A loop lysine that follows two consecutive glycines is the most distinctive residue of the site on this target, an SRPBCC domain-containing protein from Bacteroidota. The binder is an antibody Fv, with residues numbered sequentially along VH and VL. All structures and binding effects described here come from computation rather than measurement.

Target sequence: MKTRTLRQTASFTATPKEVYDLLMDSRKHGKLVGGKVTMSRKAGGKFNVFDGYCHGYNIQLVEGKKIVQAWHFAEDGWPEDHFSTCTFTFQKSATGTRLTFVQQGIPDHLVESLKGGWKQYYWEPMKLQLSRK

Starting design: VH: EVQLVESGGGLVQPGGSLRLSCAASGFIFNRGATHWVRQAPGKGLEWVAYIISAFNYKSYADSVKGRFTISADTSKNTAYLQMNSLRAEDTAVYYCARRRQVDYGSDDDSSLDGLEYWGQGTLVTVSS VL: DIQMTQSPSSLSASVGDRVTITCRASQSIDDDLAWYQQKPGKAPKLLIYSASNLASGVPSRFSGSRSGTDFTLTISSLQPEDFATYYCQQYYTSPYTFGQGTKVEIK

Predicted starting complex, target first:
């Protein structure tokens, strides 16, 4: 199966720990996506996002700095036993946090859809949820 | 104001088909899932199906798999339940339901997981 | 599928009574349990989510608790408006099954 890598960046006014916690806390992540999220905070622990549309497990967790997870998307042409690798890296910036996101192993036909989906359902809403004015 | 309004119920013969609609307003339709829950006369609640409209992601109860199809039209903020090969045991009031949505920037940090919004229901009667 | 066994199926009680309804899951569901109240001819109303959290506008006389796979809905002092049928529902994994219900009646 032919796969591709996606790389994106986003900036937030919140601290790296706050951005990390949004993604790793089931309630905050659930508020973000508007659905049930079950998120283990342990390496090797499982997670479920969007009521089962996405599932996977944690590979590496460095609090406030890095998340590496295996992600499966329930999309046509995504093999049942295939996982992409998502890496979230959080760096402190002058105005808050810069997130670098890399997703490796995306089935080739889904790259543009996931590229749009991460922006629409994660980065843009995260800017709103992390803003407190 | 959040509103969910079911329509399309009626009397149908066994083996027949019917399409239910759940028209939604007052929230961001593409965020989260729409559920169908039914209740046979004098009986309890039975979960039927859901759809996450943003991704066309669907799940069904075993009792309806292969006969019912859930769908959504995001341009109309409407979810649908296409019911085929209907049986007497499908006779029920059909509700659509959704979780509460919380504004991203609000002070409300709770993630409400239960089904807070319900329509009034639409009756489907399957009888010869 | 996760089965939700609710008991009792009905009970009779007086205004002011403490009422307890139980729901047992056939496997672990963490805290992914909701309680609903339903009156005749009306849609269900969410009371409790995440096993123990009160939904918006629900009176504090309602409470929920968990011990392992056993879940309890308690009404500390029954009021006239609380005579209804109560359902638990798990949302840990699809299908999101309901208990069979408990009818609470005036004694």
């Amino acid at each position: 199966m032919k796969t591709r890598t996606l790389r994106q960046t986003a900036s937030f006014t919140a601290t790296p720990k706050e951005v990390y916690d949004l993604l790793m806390d089931s309630r905050k992540h659930g508020k973000l996506v508007g659905g049930k999220v079950t998120m283990s905070r342990k390496a090797g622990g499982k997670f479920n996002v969007f009521d089962g549309y996405c599932h996977g497990y944690n590979i590496q967790l460095v609090e406030g700095k890095k998340i590496v997870q295996a992600w499966h998307f329930a999309e046509d042409g995504w093999p049942e036993d295939h996982f992409s690798t998502c890496t979230f890296t959080f760096q402190k910036s002058a105005t808050g946090t810069r997130l670098t996101f890399v997703q490796q192993g995306i089935p080739d036909h889904l790259v543009e859809s996931l590229k749009g989906g991460w922006k629409q359902y994660y980065w843009e809403p995260m800017k709103l949820q992390l803003s407190r004015k | 104001e959040v509103q969910l309004v079911e329509s399309g119920g009626g009397l149908v013969q066994p083996g027949g088909s019917l399409r239910l609609s759940c028209a939604a307003s007052g929230f961001i339709f593409n965020r989260g899932a729409t559920h169908w829950v039914r209740q046979a006369p004098g009986k309890g609640l039975e979960w039927v199906a859901y759809i996450i409209s943003a991704f066309n992601y669907k799940s069904y109860a075993d009792s309806v798999k292969g006969r019912f199809t859930i769908s959504a039209d995001t341009s109309k903020n409407t979810a649908y339940l296409q019911m085929n090969s209907l049986r007497a045991e499908d006779t029920a009031v059909y509700y659509c339901a959704r979780r509460r949505q919380v504004d991203y920037g609000s002070d409300d940090d709770s993630s409400l997981d239960g089904l807070e919004y319900w329509g009034q229901g639409t009756l489907v009667t399957v009888s010869s | 599928d996760i089965q939700m066994t609710q008991s009792p199926s009905s009970l009779s009680a007086s205004v002011g009574d403490r009422v307890t309804i139980t729901c047992r899951a056939s496997q672990s569901i963490d805290d992914d349990l909701a309680w609903y109240q339903q009156k005749p001819g009306k849609a269900p109303k969410l009371l409790i989510y995440s096993a123990s959290n009160l939904a918006s506008g629900v009176p504090s006389r309602f409470s929920g608790s968990r011990s392992g796979t056993d879940f309890t809905l308690t009404i500390s002092s029954l009021q006239p408006e609380d005579f209804a049928t109560y359902y638990c529902q798990q949302y840990y994994t699809s299908p999101y099954t309901f208990g069979q219900g408990t009818k609470v009646e005036i004694k």

In the starting design, the lysine, target K36, forms a salt bridge with VL D32 and contacts VL Y91 and Y92. CDR-H2 covers target F50 through Y53 and reaches Y121. CDR-H3 meets a helical surface that includes target K31, L32, P125, L128, Q129 and R132. This design is the initial lead.

## Step 1: VH 104

Once the variant with Y to F at VH position 104, in CDR-H3, is considered, binding is expected to decrease relative to the current lead. The tyrosine lies against target L32, P125, L128 and Q129 and hydrogen-bonds to K31 and the L32 backbone. Phenylalanine retains the three nonpolar neighbors but loses Q129 and both bonds. VH D107 gains a salt bridge to target R132, while VH D109 loses one to K31. The hydroxyl may help seat the ring on this partly polar surface. The edit is dropped.

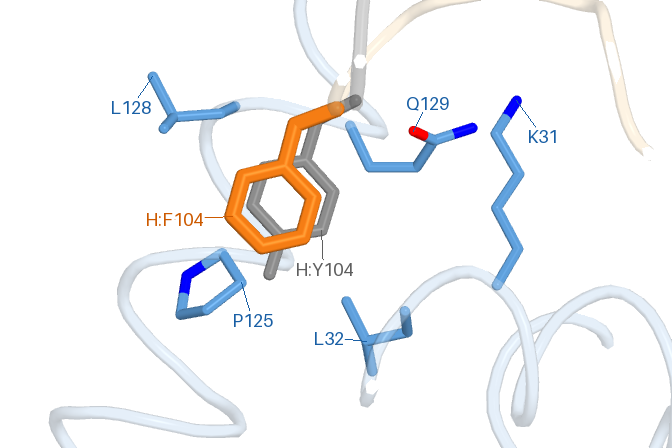
VH Y104F is shown with target K31, L32, P125, L128 and Q129, with the old side chain gray, the new one orange and target residues blue. Here and below, any dashes link polar atoms that lie close in one sampled model; only those that persist from model to model count as bonds in the text.

## Step 2: VH 105 and 107

Changing G to L at VH position 105 and D to N at position 107, both in CDR-H3, is predicted to improve binding. Glycine only grazes target L128 and S131, whereas leucine rests against L128 and Q129. Position 107 goes from no stable contact to a light touch on target K31 and K133. Nearby, VH Y104 loses its bond to the target L32 backbone, and VH R31 gains one. Added nonpolar burial is a plausible cause, although the edits are not separated. Both are carried forward.

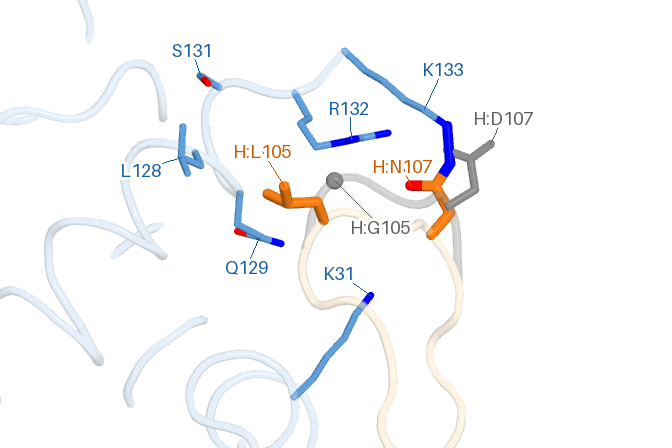
VH G105L and D107N are shown with target K31, L128, Q129, S131, R132 and K133.

## Step 3: VH 103 and VL 96

Following D to N at VH position 103 and Y to F at VL position 96, the complex shows greatly impaired predicted binding. In the current lead, VH D103 skims target K31, and VL Y96, in CDR-L3, hydrogen-bonds to the target D51 backbone. The edits remove a charge and a hydroxyl, respectively. Either might matter, but the variant cannot be placed reliably on the target, so its contacts are unknown. Neither edit is kept.

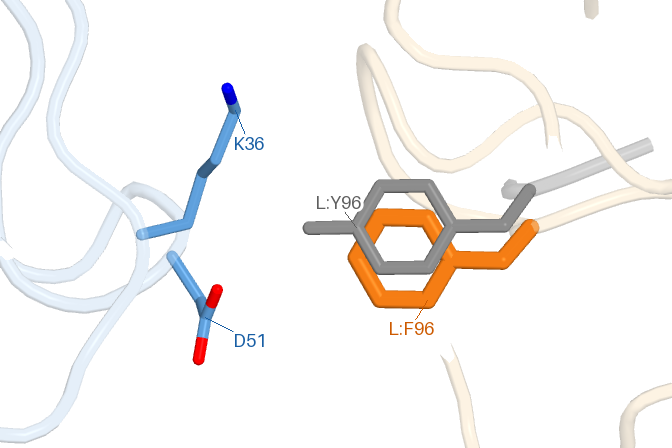
VL Y96F is shown with target K36 and D51.

## Step 4: VH 56 and 105

With N to R at VH position 56 and L to N at position 105, binding is expected to fall far below that of the current lead. VH N56, in CDR-H2, has no lasting target contact, while VH L105 covers target L128 and Q129. A polar amide may suit that patch poorly, and arginine adds bulk and charge. The modelled binding mode is too uncertain to distinguish these effects, and both edits are discarded.

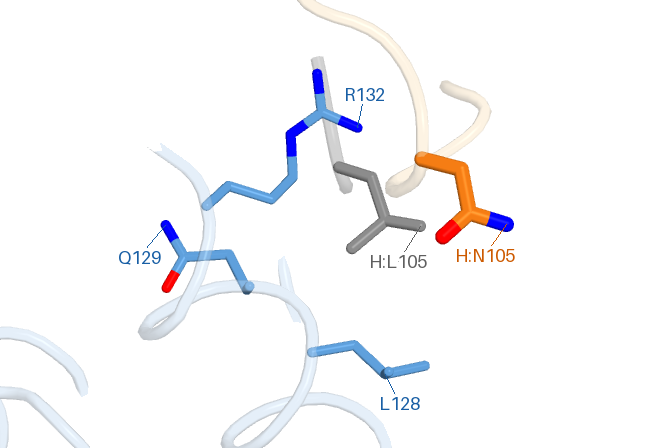
VH L105N is shown with target L128, Q129 and R132, with the variant laid onto the earlier design's pose.

## Step 5: VH 55

Changing F to V at VH position 55 is predicted to impair binding. This CDR-H2 phenylalanine sits against three target aromatics, F50, Y53 and Y121, of which valine reaches only Y53. Valine is also hydrophobic but appears too short to fill the cluster. Phenylalanine stays.

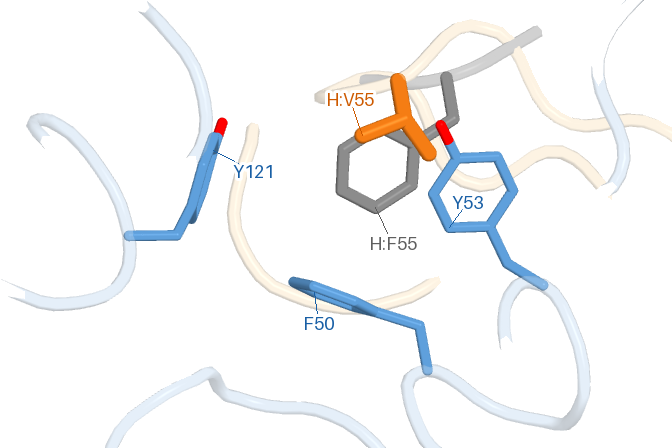
VH F55V is shown with target F50, Y53 and Y121.

## Step 6: VH 104 and 107

Following Y to M at VH position 104 and N to V at position 107, the complex shows much weaker predicted binding. Tyrosine contacts target K31, L32, P125 and Q129, but methionine keeps only P125, and VH L105 also loses target Q129. Valine, like the asparagine it replaces, makes only marginal contact near target K31. A flexible chain may cover this surface less well than a ring, though the valine could share responsibility. The current lead stands.

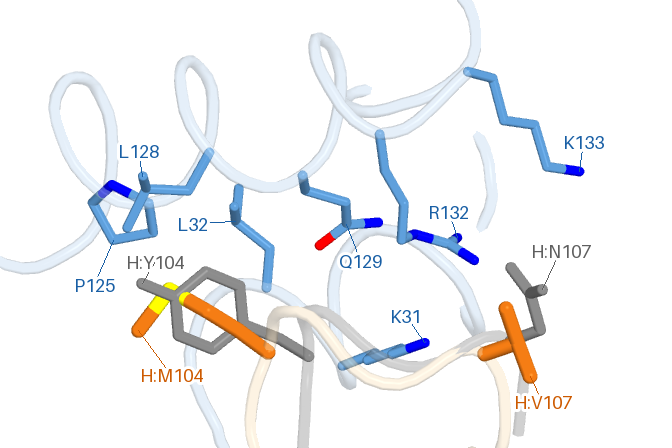
VH Y104M and N107V are shown with target K31, L32, P125, L128, Q129, R132 and K133.

## Step 7: VH 57 and 106

Once the variant with Y to W at VH position 57 and S to T at position 106 is considered, binding is expected to decrease sharply. In the current lead, VH Y57 rests on target G52, Y53 and A74, and VH S106 has a backbone hydrogen bond with target K31. Both replacements are larger and might crowd the interface, but no dependable structure of the complex emerges to support this. Both are dropped.

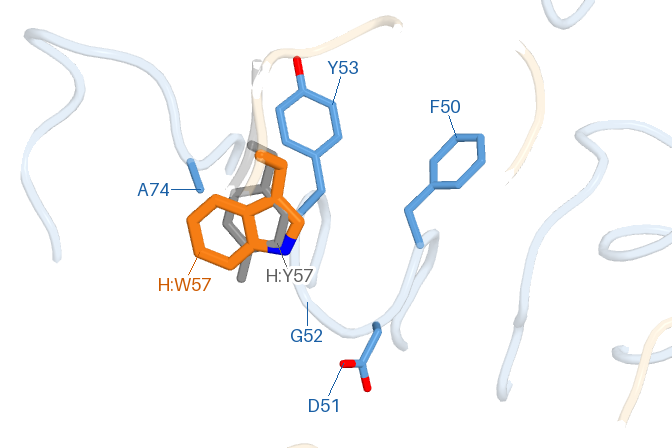
VH Y57W is shown with target F50, D51, G52, Y53 and A74.

## Step 8: VH 106 and 109

Changing S to D at VH position 106 and D to L at position 109 is predicted to impair binding severely. Position 106 keeps its backbone bond with target K31. At 109, a salt bridge to K31 and a backbone bond with target R27 give way to simple packing against K31. VL S50 gains a bond to target R27, but VL Y91 loses one to K36 and VH L105 leaves Q129. Removing an acid from this basic patch may be costly, although the new aspartate could also contribute. Neither edit is retained.

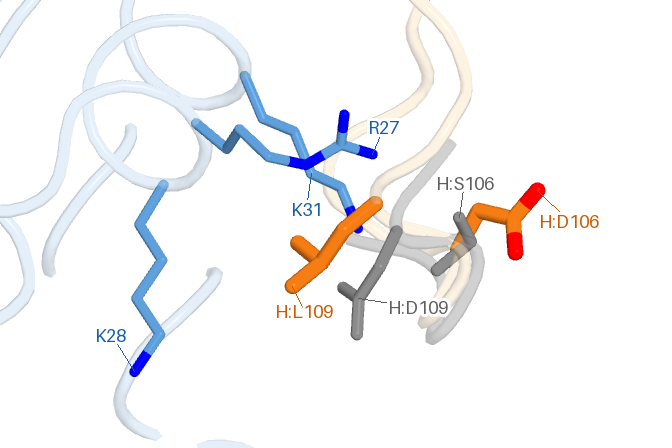
VH D109L and S106D are shown with target R27, K28 and K31.

## Step 9: VH 102 and 105

Following V to I at VH position 102 and L to I at position 105, the complex shows a large loss of predicted binding. In the current lead, VH V102 brushes target K31, and VH L105 lies on target L128 and Q129. Both edits preserve hydrophobicity, so altered shape may be the problem. The variant's placement is uncertain, and contacts cannot settle the cause. The current lead is unchanged.

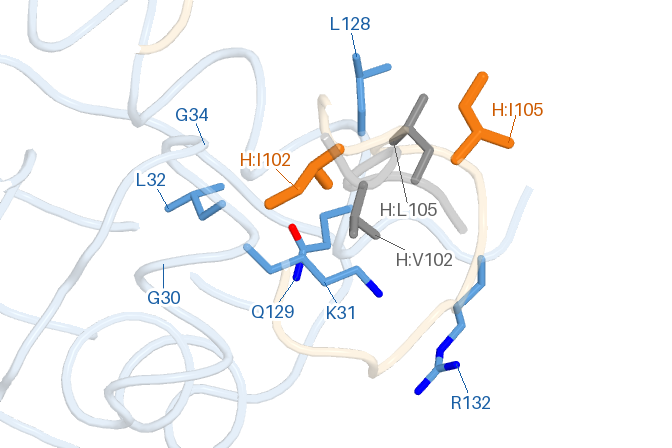
VH L105I and V102I are shown with target G30, K31, L32, G34, L128, Q129 and R132.

## Step 10: VL 91

With Y to D at VL position 91, in CDR-L3, binding is expected to rise far above that of the current lead. Tyrosine lies alongside target K36 and has a backbone bond with it. Aspartate remains against the lysine and forms a salt bridge. VH D113 gains another salt bridge to target K36, VH L112 meets G35, and VH Y104 gains a backbone bond with Q129. Surrounding the lysine's positive charge with carboxylates likely explains the gain. This variant becomes the current lead.

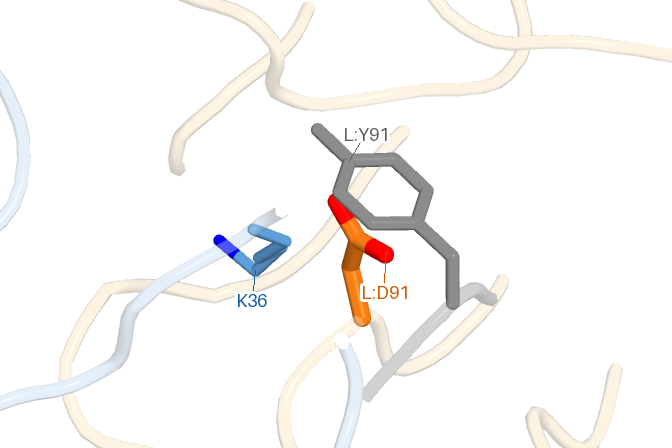
VL Y91D is shown with target K36.

## Step 11: VH 104

Changing Y to I at VH position 104 is predicted to weaken binding. Isoleucine contacts target L32, P125 and Q129, but lacks the tyrosine's contact with K31 and its backbone bond with Q129. The adjacent VH L105 loses target Q129 and R132. Taken with the phenylalanine and methionine variants, this suggests that hydrophobicity alone cannot replace the tyrosine's shape and polar tip. Tyrosine is retained.

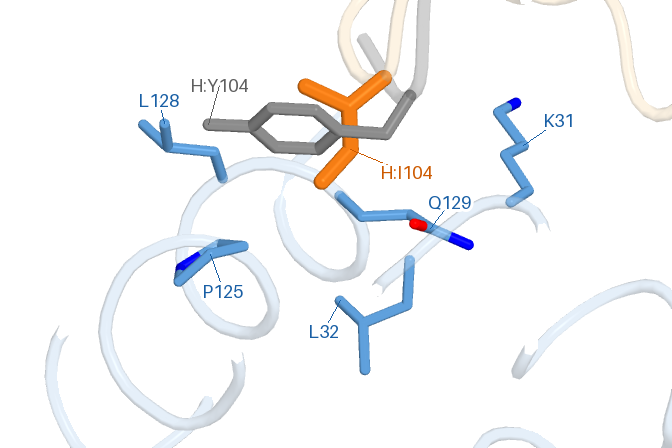
VH Y104I is shown with target K31, L32, P125, L128 and Q129.

## Step 12: VH 50 and 53

Following Y to F at VH position 50 and S to A at position 53, both in CDR-H2, the complex shows improved predicted binding. Phenylalanine stays against target D51 but gives up the tyrosine's bond to its backbone, as does VL Y96. Neither residue at 53 contacts the target steadily. VH I52 gains contact with target D51, VH R31 meets Y121, and VH Y57 bonds to the G52 backbone. The loop may settle more favorably without the two hydroxyls, but neither edit can be credited alone. Both are carried forward.

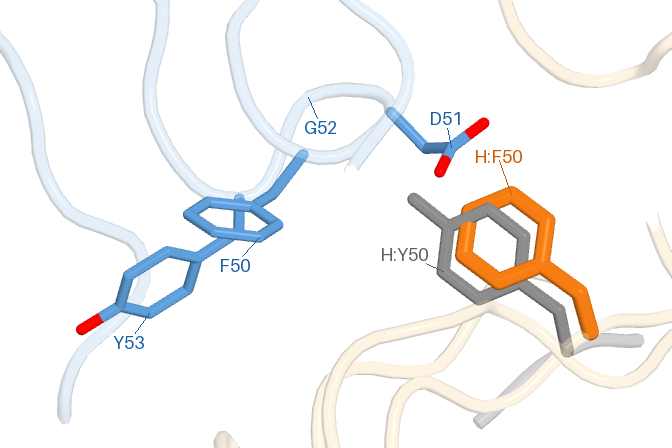
VH Y50F is shown with target F50, D51, G52 and Y53.

## Step 13: VH 32

Once the variant with G to A at VH position 32, in CDR-H1, is considered, binding is expected to stay about level with the current lead. Both residues only graze target G34, so the added methyl group apparently neither clashes nor buries useful surface. Glycine remains.

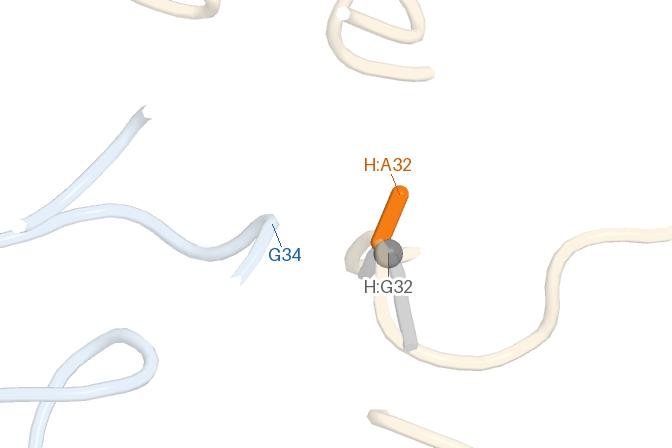
VH G32A is shown with target G34.

## Step 14: VH 55 and 111

Changing F to V at VH position 55 and S to R at position 111 is predicted to impair binding. Valine again keeps target Y53 and loses F50 and Y121. Arginine, like serine, lies against target R27, but brings a like charge. VH L112 also leaves target G34 and G35, and VH Y104 loses its bond with Q129. Valine alone is unfavorable in step 5 and may account for the decline, leaving the arginine's effect unresolved. Both edits are dropped.

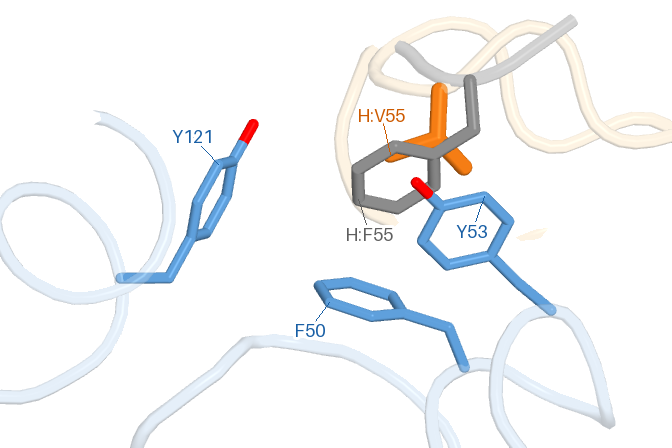
VH F55V is shown with target F50, Y53 and Y121.

## Step 15: VH 99

Following R to E at VH position 99, in CDR-H3, the complex shows greatly reduced predicted binding. Arginine forms a salt bridge with target D51 and lies against target K36 despite their like charges. Glutamate loses both interactions and places a negative charge beside D51. The target aspartate, more than the nearby lysine, seems to determine which charge suits this position. Arginine is kept.

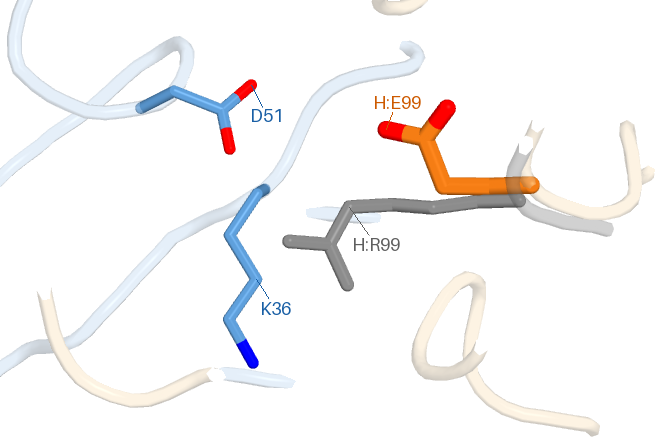
VH R99E is shown with target K36 and D51.

## Step 16: VH 31 and 55

With R to I at VH position 31 and F to L at position 55, binding is expected to remain close to that of the current lead. The CDR-H1 arginine bonds to the target V33 backbone and contacts Y121, while isoleucine only skims V33 and G34. Leucine loses target Y121 but, unlike valine, keeps both F50 and Y53. Covering those two rings may be sufficient, unless the edits offset each other. Neither is adopted.

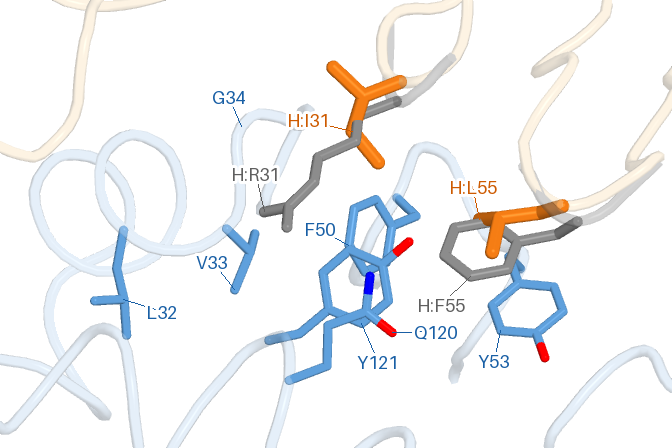
VH R31I and F55L are shown with target L32, V33, G34, F50, Y53, Q120 and Y121.

## Step 17: VH 108

Changing D to N at VH position 108 is predicted to make little difference to binding. Both residues bond to target K31 through the backbone, which suggests that the charge is dispensable. Surrounding contacts shift in both directions: VL Y92 gains a backbone bond with target T38, for example, while VH D109 loses one with R27. The edit is not carried forward.

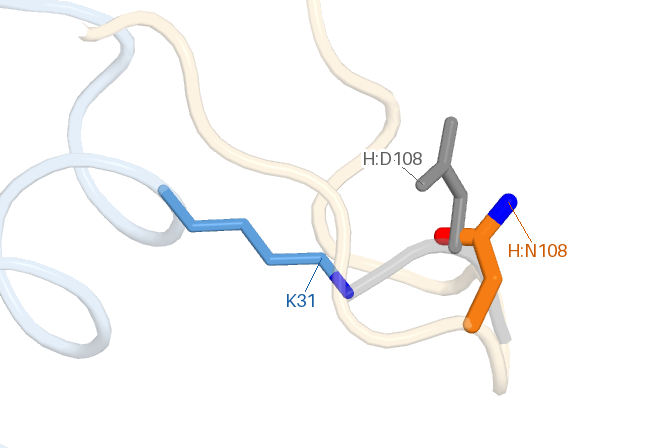
VH D108N is shown with target K31.

## Final design and preferences of the site

The best design is the one from step 12, carrying VH Y50F, S53A, G105L and D107N, and VL Y91D. Its interface is modelled with confidence, and its predicted binding is far better than that of the starting design.

Final design: VH: EVQLVESGGGLVQPGGSLRLSCAASGFIFNRGATHWVRQAPGKGLEWVAFIIAAFNYKSYADSVKGRFTISADTSKNTAYLQMNSLRAEDTAVYYCARRRQVDYLSNDDSSLDGLEYWGQGTLVTVSS VL: DIQMTQSPSSLSASVGDRVTITCRASQSIDDDLAWYQQKPGKAPKLLIYSASNLASGVPSRFSGSRSGTDFTLTISSLQPEDFATYYCQQDYTSPYTFGQGTKVEIK

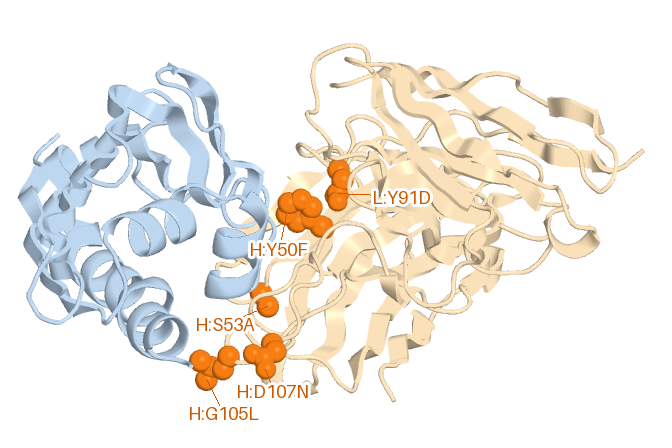
The whole final complex is shown with the target pale blue, the binder pale orange and the side chains that differ from the start as orange spheres.

The predictions favor matched charges at the target's loops. Target K36 is best served by acidic partners, here VL D32, VL D91 and VH D113, with aspartate at VL 91 giving the clearest single-edit gain. Target D51 favors arginine over glutamate at VH 99.

On the helical surface, the predictions favor tyrosine at VH 104, against target K31, L32, P125 and Q129. Paired edits also support leucine at VH 105, against target L128, and aspartate at VH 109, near R27 and K31. At the aromatic patch, VH 55 needs a hydrophobic side chain long enough to cover target F50 and Y53, meaning phenylalanine or possibly leucine. VH F50, I52 and Y57 and VL Y96 line the same target loop, though their individual contributions are unresolved.

The clearest edits to avoid are an acid at VH 99, valine at VH 55 and purely nonpolar replacements at VH 104. Even conservative pairs involving VH 102 to 106 can undermine the modelled complex, whereas alanine at VH 32 and asparagine at VH 108 are tolerated without predicted benefit.